# Designing a minibinder for a Staphylococcaceae restriction endonuclease

How can a small protein cover a surface where aromatic and aliphatic side chains lie among lysines and glutamates? It has to bury the greasy patches without stranding the charges beside them. Here a 74-residue helical minibinder faces such a site on a restriction endonuclease from Staphylococcaceae. All structures and effects on binding come from computation, not from experiment.

Target sequence: MQNLDRILLHYEDNFRNKVFDEDNQKIDILMDVFGITASDKKVNKQYWGRQLGFMFEKLVIEVFQKHDKNFKKAESVGSDKPYDLQSDNDFIDTKYRVGSGDSGTLKKFKSYGKEMKSEGKNPVILILREDNLPSAVTALKNGEWDIYIGQDCFDYIFKKTNFDLQGYLISKKNKYNIHI

Starting binder: SEEEERRRERDRELMERYRAYMAGGGNNNDDDDDDDREYAAAAAAAGLSPEARLLARRFLRGMLALLRELDEIP

Computed backbone of the complex, before any changes:
Amino acid sequence: MQNLDRILLHYEDNFRNKVFDEDNQKIDILMDVFGITASDKKVNKQYWGRQLGFMFEKLVIEVFQKHDKNFKKAESVGSDKPYDLQSDNDFIDTKYRVGSGDSGTLKKFKSYGKEMKSEGKNPVILILREDNLPSAVTALKNGEWDIYIGQDCFDYIFKKTNFDLQGYLISKKNKYNIHI
Amino acid sequence: SEEEERRRERDRELMERYRAYMAGGGNNNDDDDDDDREYAAAAAAAGLSPEARLLARRFLRGMLALLRELDEIP
């Protein structure tokens, strides 16, 4: 691997991160529940992304577990987990935001989706944020994932569970504000 | 009561999964007095300032409360 190639790749990654940092300032429905600000995320972006990702995953699982009669827990096989829950033939993964990942992670997304499709399963991914890395979204499309982002994500959850998670979270705005 | 014990067990399991998620893996089932110490160590490894660690702790408490409320909806 040549030094010039590594420098160019690093520069491209920094440029992309700068552009997405401007879009990343939008306050979403989960941030509103907890009073998390754009400044909080800017200072500790990876940490808050992981925190909000865990929260979103558990919210979706809880809603399906309580309100979807077709709910099944994801099977644990080894260290890989291509989806978080199942509803009928929908094998559902959840993400807060799909950001910069290494090429290995993106290849796993592609192979897992195609593998599930070849088995007659419907791979679904729910993504809360709209400021996702375009190459990551393209990798998911190439993996044949059925992709629901932002509003579409909440519409999917309502259609499958008849529980309005979006309205519920709106009703909890600032209830667990972390700055008070 | 049995419901209170189920809630405590569920909260403990959620905390274990949260710690594993934030640490990037591993099975650590130490559920006693050291929860705040393990959380503080993970937060320090992530490079959080003391102020940000307070916000992160409050978030964790709010997350547990929100999930508990959701579980209680009929």

Each mutant is compared with the reference, the best design so far. Substituted residues belong to the binder, and the partners they touch belong to the target.

## R58M, M63I, L66M

Arg58 hydrogen-bonds to the target's Ile178 backbone, Met63 lies against Phe54 and Met55, and Leu66 meets Met55, Leu59, Tyr168 and Tyr176. What do these three hydrophobic replacements do?

The calculation strongly disfavors them, and no reliable pose emerges. Methionine cannot make arginine's hydrogen bond, but any of the substitutions could be responsible.

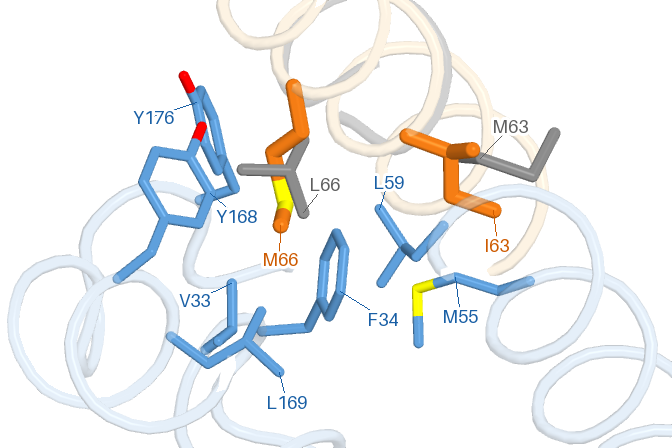
L66M and M63I near Met55 and Tyr168, with old side chains gray, new ones orange and target residues blue. Throughout, dashed lines are the polar contacts of just the one model drawn; the text goes by what most predictions agree on, which may be fewer bonds.

## D31N, D32G, L67F

Neither loop aspartate has a steady partner, while Leu67 touches the target's Met55, Lys58 and Leu59. How does a ring at 67 fare alongside two fewer charges?

The modelled interaction gets stronger, and this mutant becomes the reference. Phe67 keeps those partners and adds Glu62, although binder Arg10 loses its salt bridge to that glutamate. Fuller packing may explain the gain, but the loop substitutions could contribute.

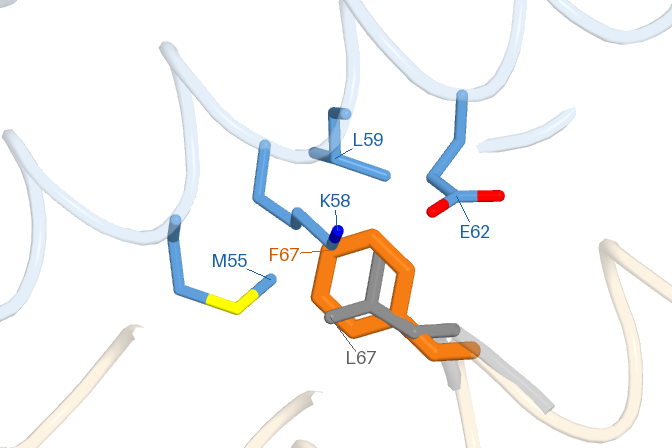
L67F beside Met55, Lys58, Leu59 and Glu62.

## N29D, D36Q, L70F

Asn29 and Asp36 make no lasting contact; Leu70 rests on the target's Val63, Phe163 and Tyr168. What about another ring here?

Predicted binding is essentially unchanged, so the reference stays. Phe70 also reaches Glu62 and Lys66 in a shifted pose, suggesting room for bulk without a clear reward.

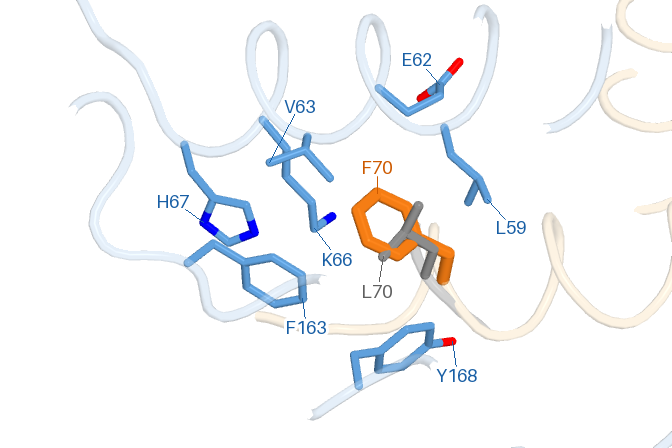
L70F near Val63, Phe163 and Tyr168.

## D34Y, F59L, L66I

Asp34 has no regular partner. Phe59 contacts the target's Phe34, Ile36, Trp48, Gln51 and Met55, and Leu66 now meets Tyr168, Lys172 and Tyr176. How does this reshaping fare?

It is predicted to impair binding. The pose moves, Ile66 trades Lys172 for Phe34 and Met55, and Tyr34 finds no partner. Leu59 loses Ile36 and Met55, so it probably underfills the pocket.

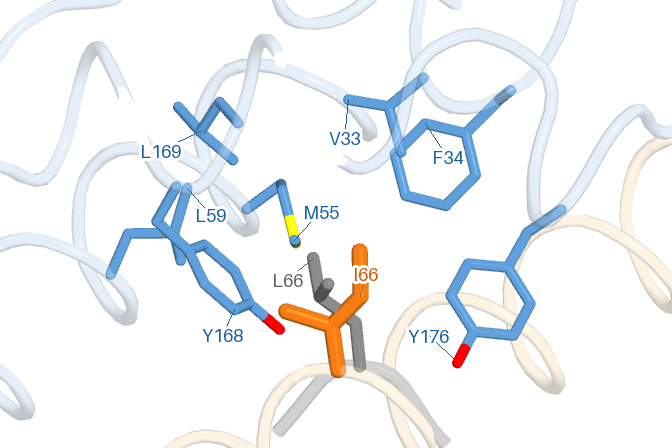
L66I near Phe34, Met55, Tyr168 and Tyr176.

## R17Q, D34M, E69D

Arg17 touches the target's Phe54 and pairs with Glu57, but sits near positive Lys58 and Lys81. Asp34 is unengaged, and Glu69 bonds to Lys172, Lys175 and Tyr176. What follows from these exchanges?

The calculation favors the mutant, making it the reference. Gln17 hydrogen-bonds to Lys58, Met34 reaches Gln46, and Asp69 keeps Lys172 and Tyr176. Replacing repulsion with a hydrogen bond plausibly helps, though no substitution is tested alone.

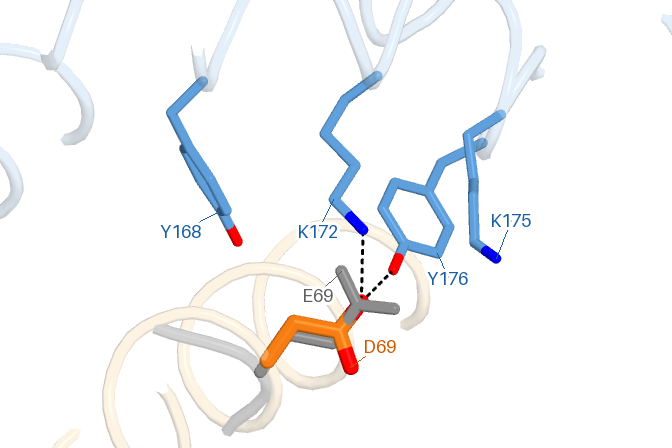
E69D beside Tyr168, Lys172, Lys175 and Tyr176.

## A23Y, R58K, F59V

Ala23 has no steady contact, Arg58 holds the target's Ile178 backbone, and Phe59 sits between Phe34 and Trp48. What happens with tyrosine, lysine and valine?

The modelled interaction gets much weaker. In a displaced pose, Lys58 lacks the hydrogen bond, Val59 touches only Trp48 and Ile178, and Tyr23 stays unengaged. Two neighboring anchors appear compromised together.

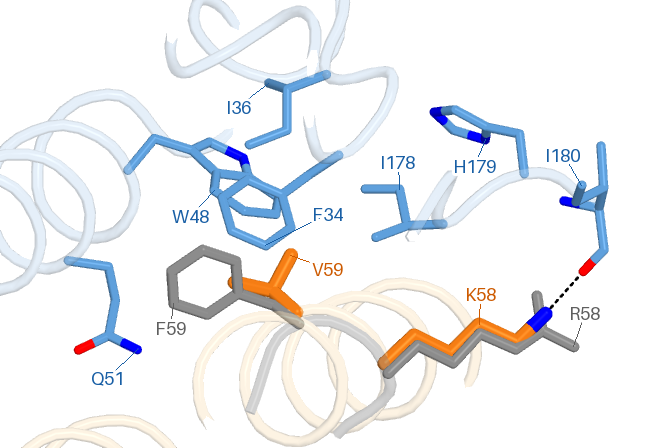
F59V and R58K near Phe34, Trp48 and Ile178.

## N27E, D35F, R58L

Asn27 has no settled partner, Asp35 grazes the target's Arg97 and Ser100, and Arg58 bonds to Ile178. How do these replacements compare?

They are disfavored by the calculation. The pose shifts and Phe35 finds no partner. Leu58 touches Ile178 without hydrogen bonding, and Glu27 approaches the like-charged Asp102; either could be costly.

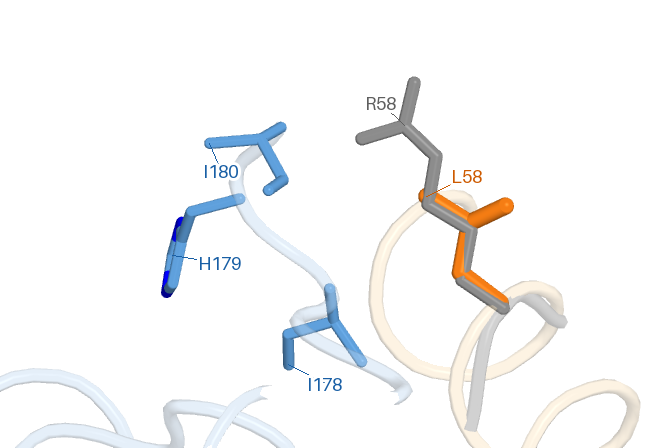
R58L beside Ile178, His179 and Ile180.

## Y39W, G47A, L70E

Tyr39 brushes the target's Arg50, Gly47 has no steady contact, and Leu70 lies on Phe163 and Tyr168. What does a mutant with an acid at 70 do?

Its modelled interaction is weaker. The binder shifts, and none of the new residues holds a contact. A carboxylate probably suits that aromatic patch poorly.

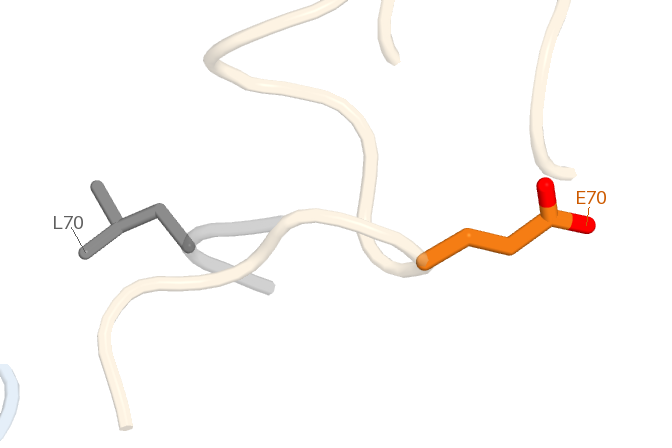
L70E, with the old binder overlaid on the new pose.

## Y18G, A42L, L55M

Tyr18 hydrogen-bonds to the target's Gln51 and touches Phe54, Ala42 skims Gln46, and Leu55 meets Ile178 and His179. What comes of redistributing this bulk?

Binding is predicted to suffer. Met55 keeps both partners in an altered pose, but Gly18 and Leu42 have none. Losing tyrosine's ring and hydroxyl, with glycine loosening the helix, is the likeliest cause.

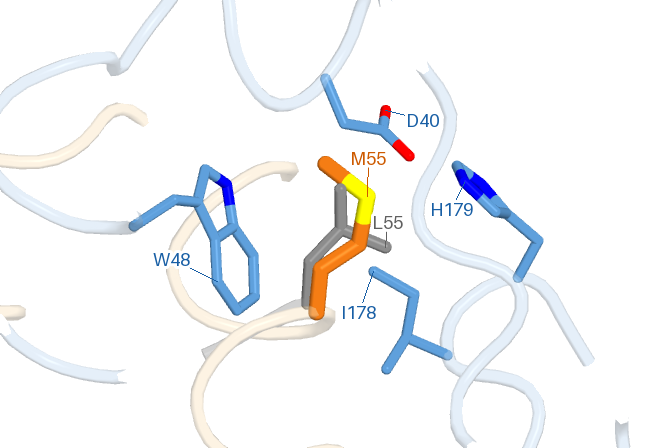
L55M near Trp48, Ile178 and His179.

## A43E, L48Q, F67K

Ala43 is unengaged, Leu48 rests on the target's Asn44 and Tyr47, and Phe67 spans Met55, Lys58, Leu59 and Glu62. How do polar replacements perform?

The calculation disfavors them. Lys67 forms a salt bridge with Glu62 but gives up its other partners, while Glu43 and Gln48 make no steady contact. The ion pair apparently cannot repay the lost packing.

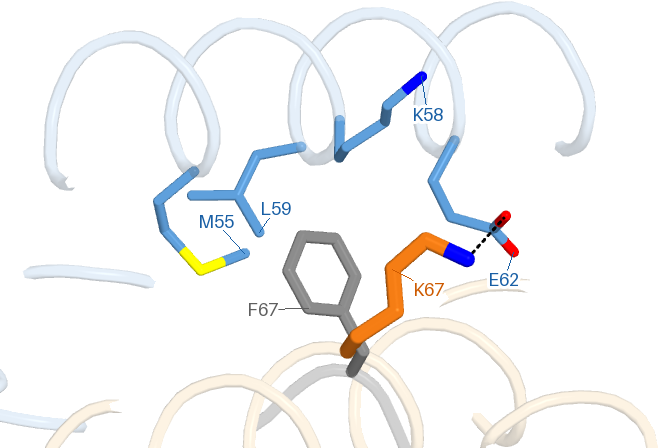
F67K beside Met55, Lys58, Leu59 and Glu62.

## A52L, F59Y, L70A

Ala52 just reaches the target's Asn44, Phe59 occupies the pocket by Trp48, and Leu70 covers Phe163 and Tyr168. What is the combined effect?

Predicted binding is severely impaired, with no dependable pose. A buried hydroxyl at 59 or lost packing at 70 might be responsible, but there are no contacts to check.

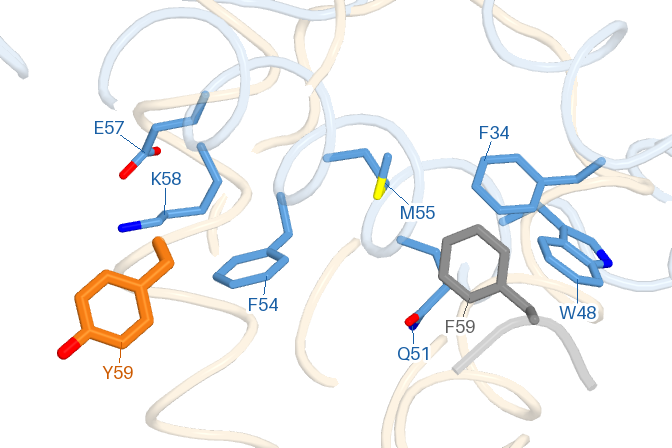
F59Y near Phe34, Trp48 and Met55, overlaid on the earlier design's pose.

## Q17N, Y21H, Y39W

Gln17 hydrogen-bonds to the target's Lys58, Tyr21 lies on Phe54, and Tyr39 grazes Arg50. How do related side chains behave?

The modelled interaction weakens. His21 keeps Phe54 and bonds to the Arg50 backbone, while Trp39 has no partner. Asn17 loses the Lys58 hydrogen bond, perhaps because it is one carbon shorter.

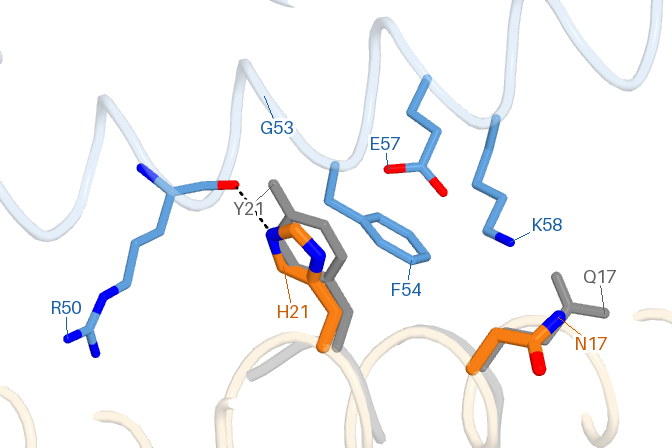
Y21H and Q17N near Arg50, Phe54 and Lys58.

## N29D, L48Y, L70E

Asn29 lightly touches the target's Lys81, Leu48 meets Asn44 and Tyr47, and Leu70 meets Phe163 and Tyr168. What do two acids and a ring bring?

The calculation heavily disfavors this mutant and yields no trustworthy pose. Glu70 is again suspect, though Tyr48 or Asp29 may add to the penalty.

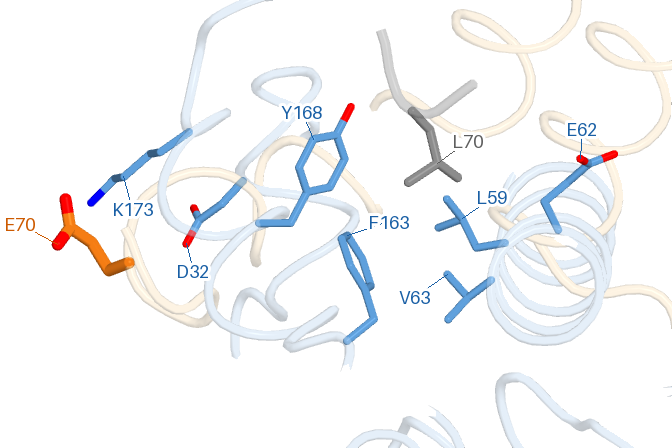
L70E near Val63, Phe163 and Tyr168, overlaid on the earlier design's pose.

## A46L, L48N, P74T

Ala46 now has no steady partner, Leu48 touches the target's Asn44 and Tyr47, and Pro74 skims His67. What results from moving the leucine and changing the tail?

Predicted binding stays about level, and the reference is retained. The pose shifts and Asn48 disengages, but Leu46 reaches Tyr47 and Trp48, and Thr74 meets Lys66 and His67. Gains and losses seem to cancel.

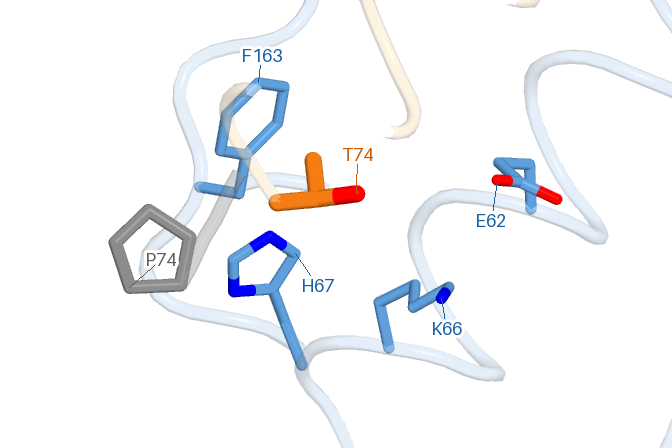
P74T near Lys66 and His67, with the old binder overlaid on the new pose.

## N31D, G62S, D69E

Asn31 brushes the target's Gly49 and Gly53, Gly62 skims Phe34 and Tyr176, and Asp69 bonds to Lys172 and Tyr176. What do these modest substitutions do?

The modelled interaction hardly changes, leaving the reference in place. Ser62 bonds to the Tyr176 backbone and Glu69 regains Lys175, while Asp31 has no partner. The contacts do not explain why these extra bonds bring no gain.

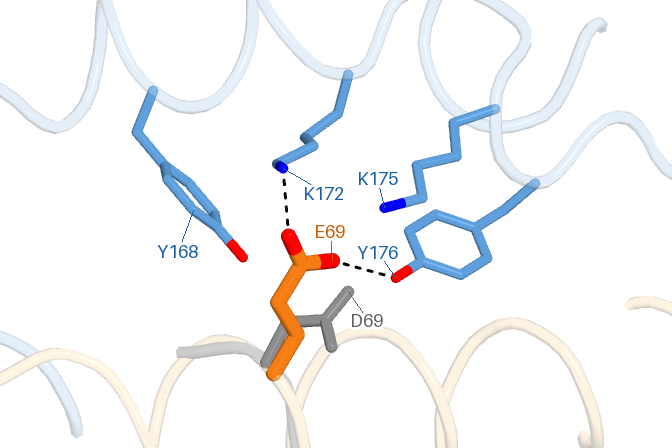
D69E beside Tyr168, Lys172, Lys175 and Tyr176.

## What this target wants

The best design carries R17Q, D31N, D32G, D34M, E69D and L67F. It is predicted to bind better than the start, with a confidently modelled interface.

Final binder: SEEEERRRERDRELMEQYRAYMAGGGNNNDNGDMDDREYAAAAAAAGLSPEARLLARRFLRGMLALFRDLDEIP

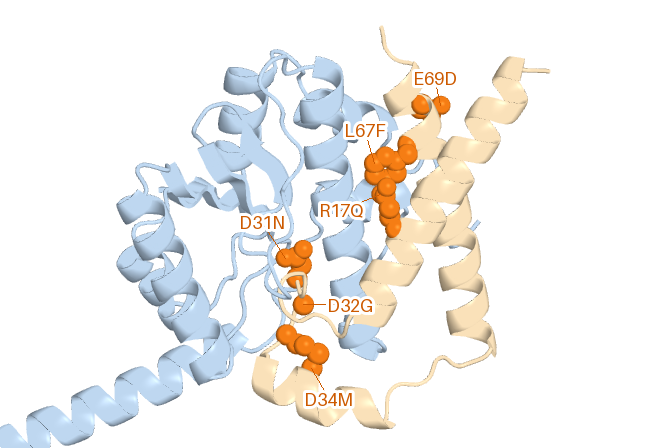
The final complex, with the target pale blue, the binder pale orange and changed side chains as orange spheres.

Because substitutions come in threes, individual preferences remain inferences. The predictions favor a hydrophobic face on the binder's third helix: Phe59 by the target's Phe34 and Trp48, Met63 and Phe67 over Met55, Leu66 against Tyr168 and Tyr176, and leucine or phenylalanine at 70 against Phe163.

Around that face, they favor binder Arg58 bonding to the target's Ile178 backbone and either acid at 69 facing Lys172. On the first helix, they favor Gln17 reaching the target's Lys58, with Tyr18 and Tyr21 covering Phe54.

They disfavor mutants that shrink or hydroxylate Phe59, replace Arg58, strip Tyr18, or put charge at 67 or 70.